# Changing a nanobody against a DUF4351 protein

The target was a DUF4351 domain-containing protein from Candidatus Accumulibacter, possibly a single domain of it. The site lay on helices that mix hydrophobic and charged side chains.

Target sequence: MPYIASVERIGIEKGIQQGMQQWESALLERQLTRRFGPHSAETLARLQAATVEQLEQWAENILDATTLEEVFKDY

Starting nanobody: QVQLQESGGGLVQPGGSLRLSCAASGDISRYRYLGWYRQSPGKQRELVATISRGGDTFHVYSVKGRFTISRENAKNAWYLQMNSLKPEDTGVYYCHASLTSRDYSWGQGTQVTVSS

Co-folded model of the target and the binder:
Amino acid sequence: MPYIASVERIGIEKGIQQGMQQWESALLERQLTRRFGPHSAETLARLQAATVEQLEQWAENILDATTLEEVFKDY
Amino acid sequence: QVQLQESGGGLVQPGGSLRLSCAASGDISRYRYLGWYRQSPGKQRELVATISRGGDTFHVYSVKGRFTISRENAKNAWYLQMNSLKPEDTGVYYCHASLTSRDYSWGQGTQVTVSS
């Protein structure tokens, strides 16, 4: 692959990952609100600062979690 | 990975409407997020809207109130209804389906042009 094409693809993927963090965080916040009610400033900051990998793990955790703390477990 | 194909793009006057469709080659019901992105010449590809498996939607501020994403799992398709179009909405629109952040598919893109 030409160098220019590879760099462009990497840039597109990086921009997509950054955008995914923002909208995945917003959607997870809505899901958590529905299940556990309104959130503290700490919880909101945690969602805003999370990586996409963390958000995806937490989205799986919410399926079985019984408390808000159980959603935020990192492995 | 499913294969994705956009349709519904075209040329439209400011204030007009278009409806984009994304047809998937397989079952979309298990995909965590289905979305639409757009790219203007010389700019990065950006999110327009996304819809979760449970039907929750997110629209970026610039299109909120004008665009609406929806999905039809039975038809393996999702849509972007685009109303009150502005010249700034011009670009190539891509559908996107995400199983995880590392397992996703892109469509080939459909051109939307909004000009007087």

All structures and shifts in binding were computed, and none was measured. Numbering is sequential along each chain and follows no antibody scheme. Each candidate was made from the best design so far, the incumbent.

## Candidate 1: Ser101Trp

Binder Ser101, in CDR3, had no assignable contacts because the starting design lacked a reliable pose. With Ser101Trp applied, predicted binding went down. The variant could not be placed either, leaving the loss unexplained.

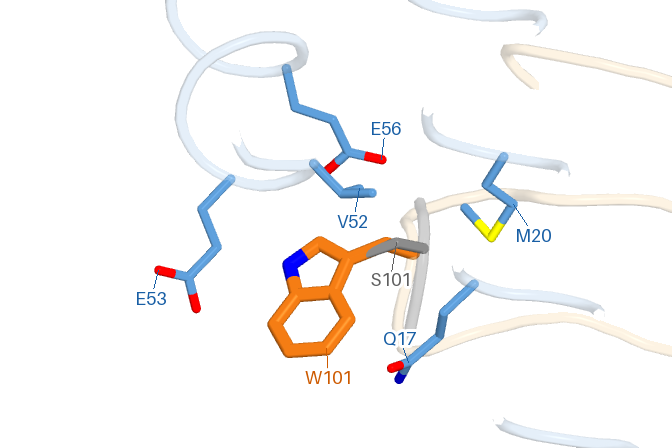
Ser101Trp near target Val52, Glu53 and Glu56, with the old side chain gray, the new one orange and target residues blue. Each close-up shows one of several predicted models, with close polar atoms joined by dashes; some don't hold up in repeat predictions, and the text doesn't count them.

## Candidate 2: Thr50Met and Phe58Tyr

Neither of these binder CDR2 residues had known partners. Versus the incumbent, the variant was predicted to bind more weakly. Its pose stayed uncertain, and neither change could be singled out.

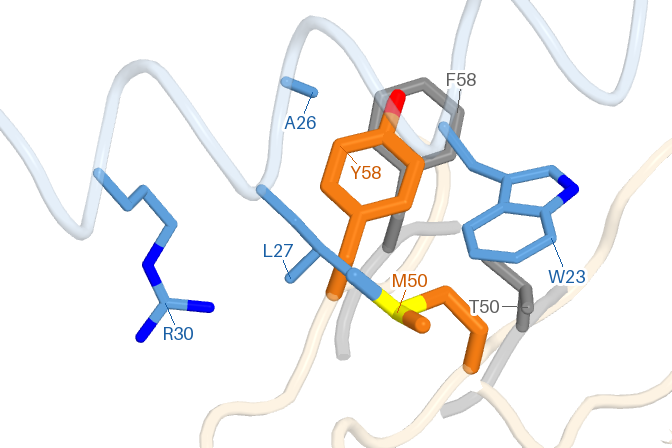
Thr50Met and Phe58Tyr near target Trp23, Ala26, Leu27 and Arg30.

## Candidate 3: Tyr33Leu and Phe58Asp

These changes removed aromatic rings from CDR1 and CDR2, both with undefined contacts. The modelled affinity came out behind the incumbent's. No dependable pose emerged to explain why, and the starting design was retained.

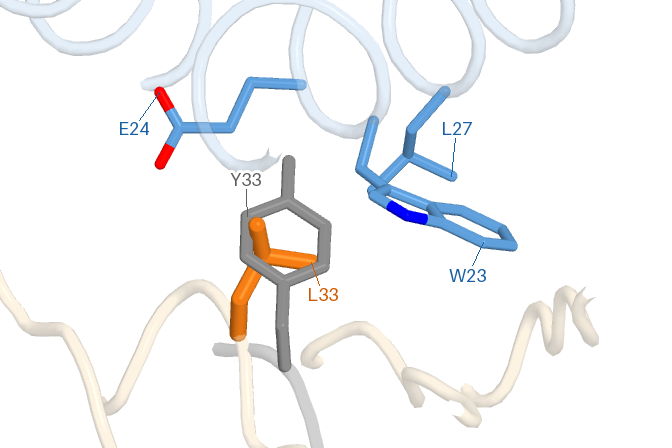
Tyr33Leu near target Trp23, Glu24 and Leu27.

## Candidate 4: Tyr33Gly and Phe58Tyr

The same two unplaced binder residues became glycine and tyrosine. Predicted binding was better than the incumbent's, and both changes were carried forward.

A pose now emerged, with binder Tyr58 against target Gln22, Trp23 and Ala26, and binder Gly33 just grazing Trp23. Removing the side chain at 33 may have made room for that tryptophan, although the two changes were not separated.

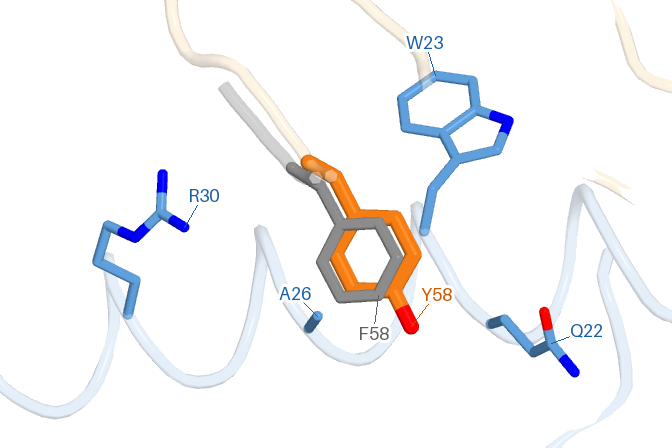
Phe58Tyr near target Gln22, Trp23 and Ala26.

## Candidate 5: Tyr58Asp

Binder Tyr58 lay across target Gln22, Trp23 and Ala26. When Tyr58Asp was applied, computed binding fell sharply. The pose became unreliable, probably because a short, charged side chain could not replace a broad ring on this largely nonpolar patch.

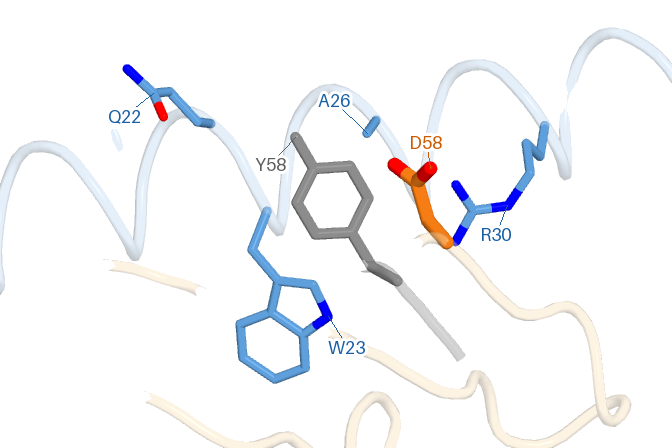
Tyr58Asp near target Gln22, Trp23 and Ala26.

## Candidate 6: Ser101Trp

Binder Ser101 now touched target Val52 and hydrogen-bonded to target Glu56, with backbone hydrogen bonds to Gln17 and Glu56. Against the incumbent, the Ser101Trp variant was predicted to bind more tightly, and it was kept.

Trp101 preserved the backbone bonds and covered target Val52, Glu53 and Glu56. Binder His96 gained contact with target Ile16, while binder Arg102 lost its salt bridge to target Glu53. The same change had hurt in candidate 1, so the larger ring probably paid off only once the binder had a settled pose.

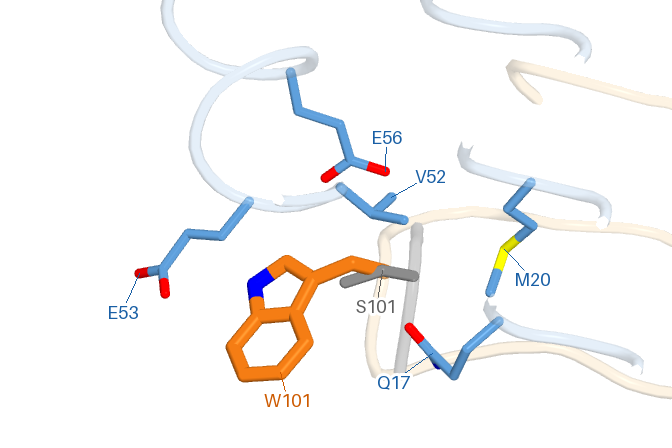
Ser101Trp near target Gln17, Val52, Glu53 and Glu56.

## Candidate 7: Thr50Met

Binder Thr50 rested against target Trp23. The predicted affinity of the Thr50Met variant came out behind the incumbent's. Methionine still reached Trp23, but binder His96 and Trp106 both lost target Ile16, suggesting that the longer side chain nudged the interface out of place.

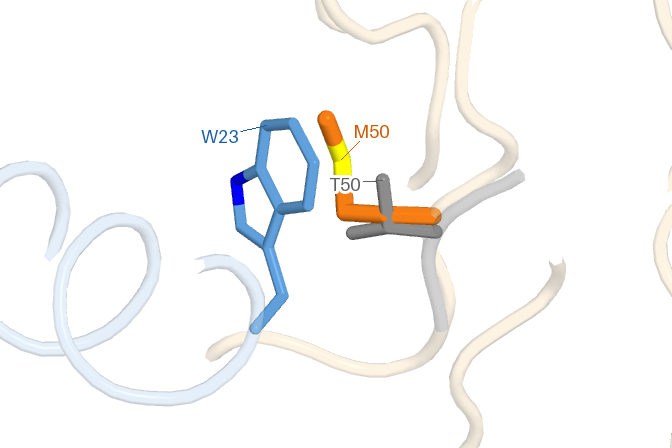
Thr50Met beside target Trp23.

## Candidate 8: Trp101Ser and Tyr104Phe

In CDR3, Trp101 covered target Val52, Glu53 and Glu56, and Tyr104 touched target Ile16 and Met20. Modelled binding after both changes was worse than the incumbent's.

Ser101 no longer reached Glu53, and Phe104 kept only Met20. Binder Tyr37 and His96 also lost Ile16. Giving up the tryptophan probably contributed, in line with candidate 6.

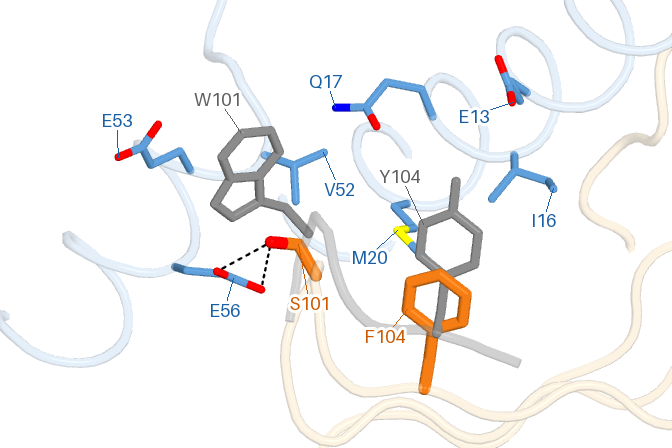
Trp101Ser and Tyr104Phe near target Ile16, Met20, Val52 and Glu56.

## Candidate 9: Tyr58Leu, His96Tyr and Thr100Val

Binder Tyr58 sat on the patch around target Trp23. In CDR3, His96 touched target Ile16, and Thr100 brushed target Met20 and Glu56. With all three changes applied, predicted binding dropped steeply. No trustworthy pose remained. Loss of the ring at 58 was a plausible cause, but the other changes may have shared the blame.

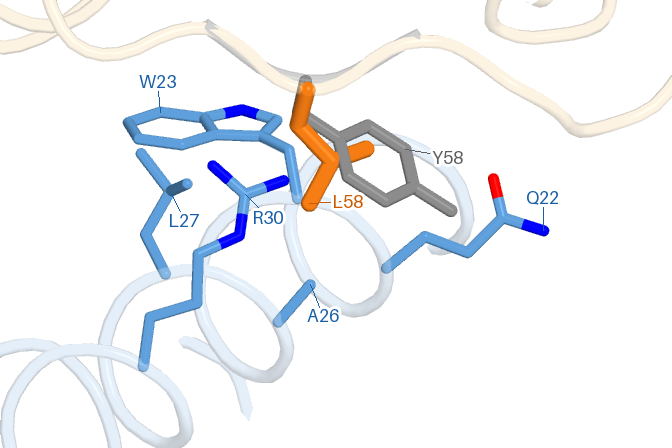
Tyr58Leu, with the variant laid onto the earlier pose, near target Gln22, Trp23 and Ala26.

## Candidate 10: Tyr104Gln

Binder Tyr104 contacted target Ile16 and Met20. The Tyr104Gln variant and the incumbent were predicted to bind about equally, so the incumbent stayed.

Gln104 kept Met20, and binder framework Arg45 picked up Ile16. Binder His96 lost Ile16, and binder Tyr37 lost both its hydrogen bond to the Ile16 backbone and its contact with target Gly19. The ring at 104 appeared dispensable.

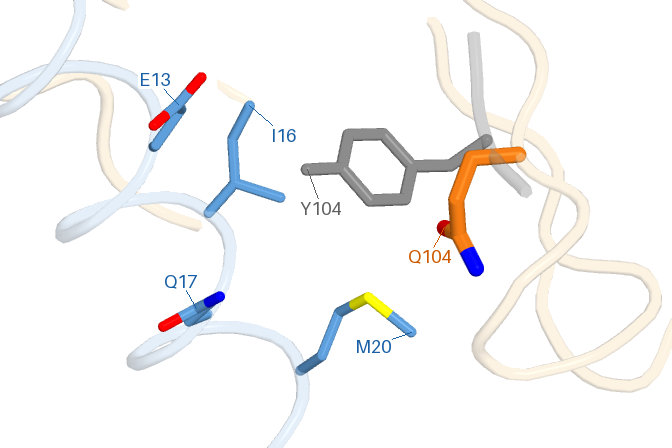
Tyr104Gln near target Ile16 and Met20.

## Candidate 11: Asp56Glu, Ser98Tyr and Tyr104Gln

Binder Asp56, in CDR2, touched target Leu27. In CDR3, Ser98 only grazed target Met20, while Tyr104 met Ile16 and Met20. The variant's computed affinity came out ahead, and all three changes entered the incumbent.

Binder Glu56 kept Leu27 and, with its longer reach, formed a salt bridge to target Arg30. Tyr98 nestled against target Met20, Trp23, Glu24 and Glu56, hydrogen-bonding to both glutamates. The contact shifts of candidate 10 recurred. Since Tyr104Gln alone had been neutral, the gain probably came from one or both of the other changes.

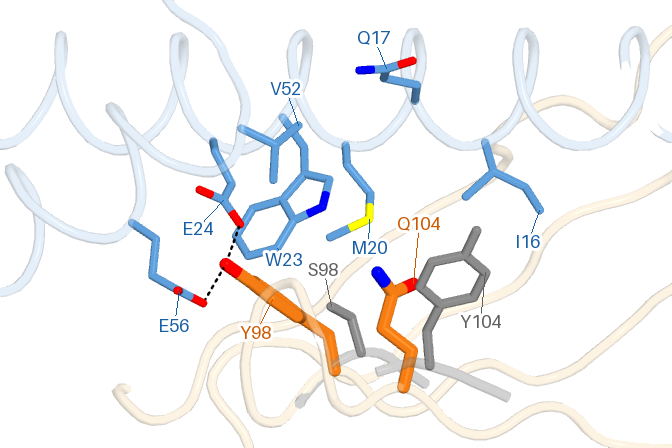
Ser98Tyr and Tyr104Gln near target Ile16, Met20, Trp23, Glu24 and Glu56.

## Candidate 12: Thr100Asp

Binder Thr100 made only glancing contact with target Glu56. Predicted binding after Thr100Asp was worse than the incumbent's.

Asp100 found no lasting partner. Binder Arg32 lost its packing against target Glu56, binder Glu56 left target Leu27, and Tyr98 lost its bond to target Glu24. A new negative charge near the target's glutamates may have unsettled this network.

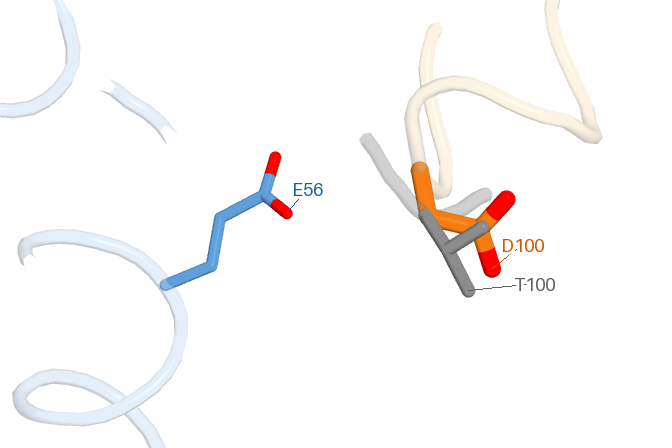
Thr100Asp near target Glu56.

## Candidate 13: Glu56Trp and His96Val

Binder Glu56 touched target Leu27 and paired with Arg30, while binder His96 now leaned on target Met20. With both changes applied, modelled binding went down a long way.

The binder adopted a different pose, with Trp56 against target Trp23, Ala26, Leu27 and Arg30, and Val96 out of steady contact. The added packing apparently did not make up for losing the salt bridge, the histidine contact or the earlier orientation.

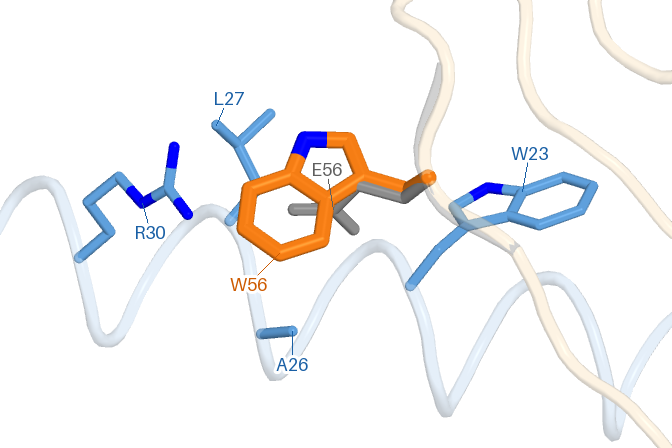
Glu56Trp, with the old binder laid onto the new pose, near target Trp23, Ala26, Leu27 and Arg30.

## Candidate 14: Leu99Ile and Gln104Arg

In CDR3, Leu99 skimmed target Glu56 and Gln104 touched target Met20. Versus the incumbent, the variant was predicted to bind far more weakly.

Ile99 had no stable contact, Arg104 kept Met20, and binder Trp101 gained target Gln17 and Met20. Binder Arg32 lost its salt bridge to target Glu56, which may have mattered, but the contacts did not explain so large a drop.

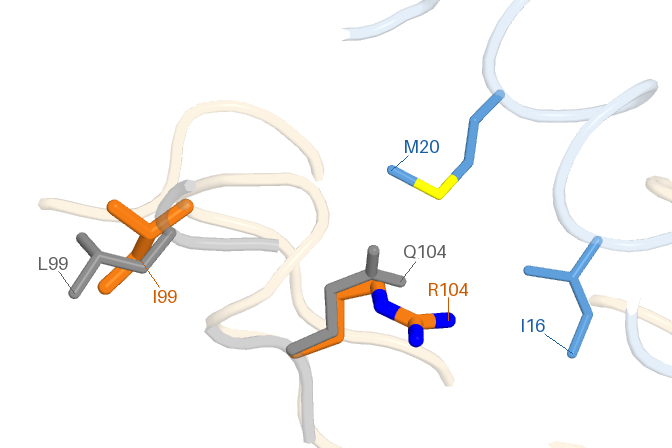
Gln104Arg and Leu99Ile, shown with target Ile16 and Met20.

## Candidate 15: Tyr58Lys

Binder Tyr58 covered target Gln22, Trp23 and Ala26, and now also hydrogen-bonded to Gln22. The predicted affinity of the Tyr58Lys variant came out far behind. It could not be reliably placed. Both charges had now fared badly here, suggesting a need for an uncharged ring.

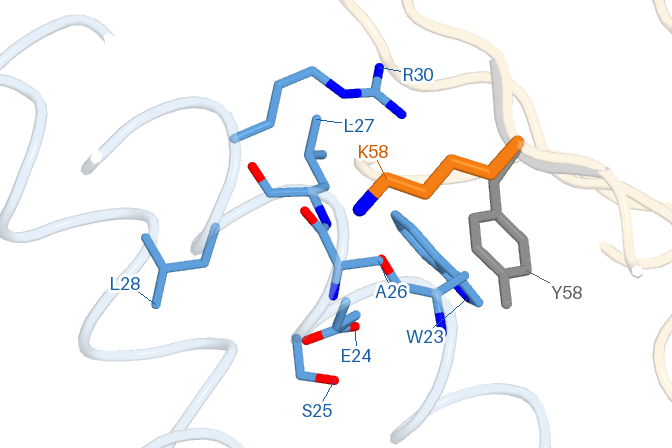
Tyr58Lys, with the variant laid onto the earlier pose, near target Trp23, Ala26 and Arg30.

## Candidate 16: Tyr98Pro

Binder Tyr98 spanned target Met20, Trp23, Glu24 and Glu56. Computed binding after Tyr98Pro was worse than the incumbent's.

Proline kept only Met20, and binder Arg32 traded its salt bridge with target Glu60 for one with Glu24. The missing ring and hydroxyl were the likely cost, although proline may also have strained the backbone.

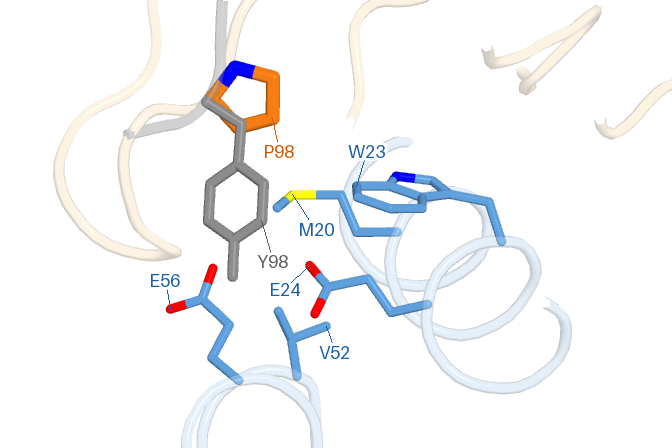
Tyr98Pro near target Met20, Trp23, Glu24 and Glu56.

## Candidate 17: Gly54Ala and Thr100Asp

Binder Gly54, in CDR2, had no consistent partner, and Thr100 just reached target Glu56. With both changes applied, predicted binding went down.

Neither new residue engaged the target steadily. As in candidate 12, binder Glu56 lost target Leu27 and Tyr98 lost its bond to target Glu24. Binder Arg32 also switched from target Glu60 to Glu24. The repeated losses pointed to Thr100Asp.

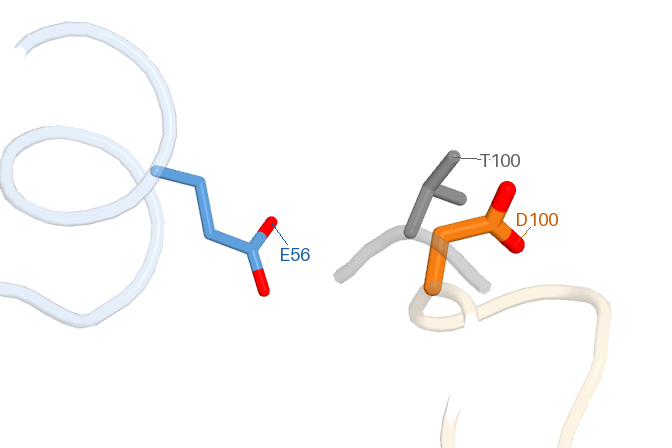
Thr100Asp near target Glu56.

## The final design

Candidate 11 was the best overall, carrying Tyr33Gly, Asp56Glu, Phe58Tyr, Ser98Tyr, Ser101Trp and Tyr104Gln. It was predicted to bind far better than the start, with moderate confidence in the modelled interface.

Final sequence: QVQLQESGGGLVQPGGSLRLSCAASGDISRYRGLGWYRQSPGKQRELVATISRGGETYHVYSVKGRFTISRENAKNAWYLQMNSLKPEDTGVYYCHAYLTWRDQSWGQGTQVTVSS

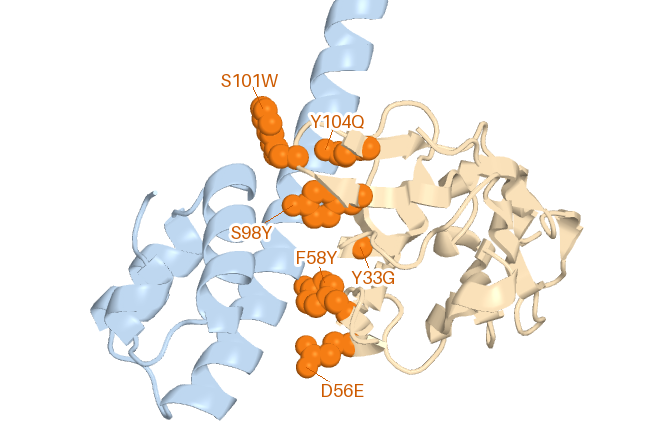
The final complex, with the target pale blue, the binder pale orange and side chains that differ from the start as orange spheres.

## What this target wants from a binder

The predictions favored three aromatic anchors on the binder: Tyr58 over target Gln22, Trp23 and Ala26; Tyr98 on Met20 and Trp23, with hydrogen bonds to target Glu24 and Glu56; and Trp101 against target Glu53 and Glu56. Near target Trp23 they favored small binder residues, namely threonine at 50 and, less certainly, glycine at 33.

Complementary charges surrounded this core, with binder Glu56 facing target Arg30 and binder Arg32 facing target Glu56 and Glu60. Framework residues Tyr37, Arg45 and Trp106 covered target Ile16, and binder position 104 accepted tyrosine or glutamine.

The predictions disfavored either charge at binder position 58, methionine at 50, proline at 98 and aspartate at 100. Tryptophan at 56 and arginine at 104 were also suspect, although each was tried only alongside another change.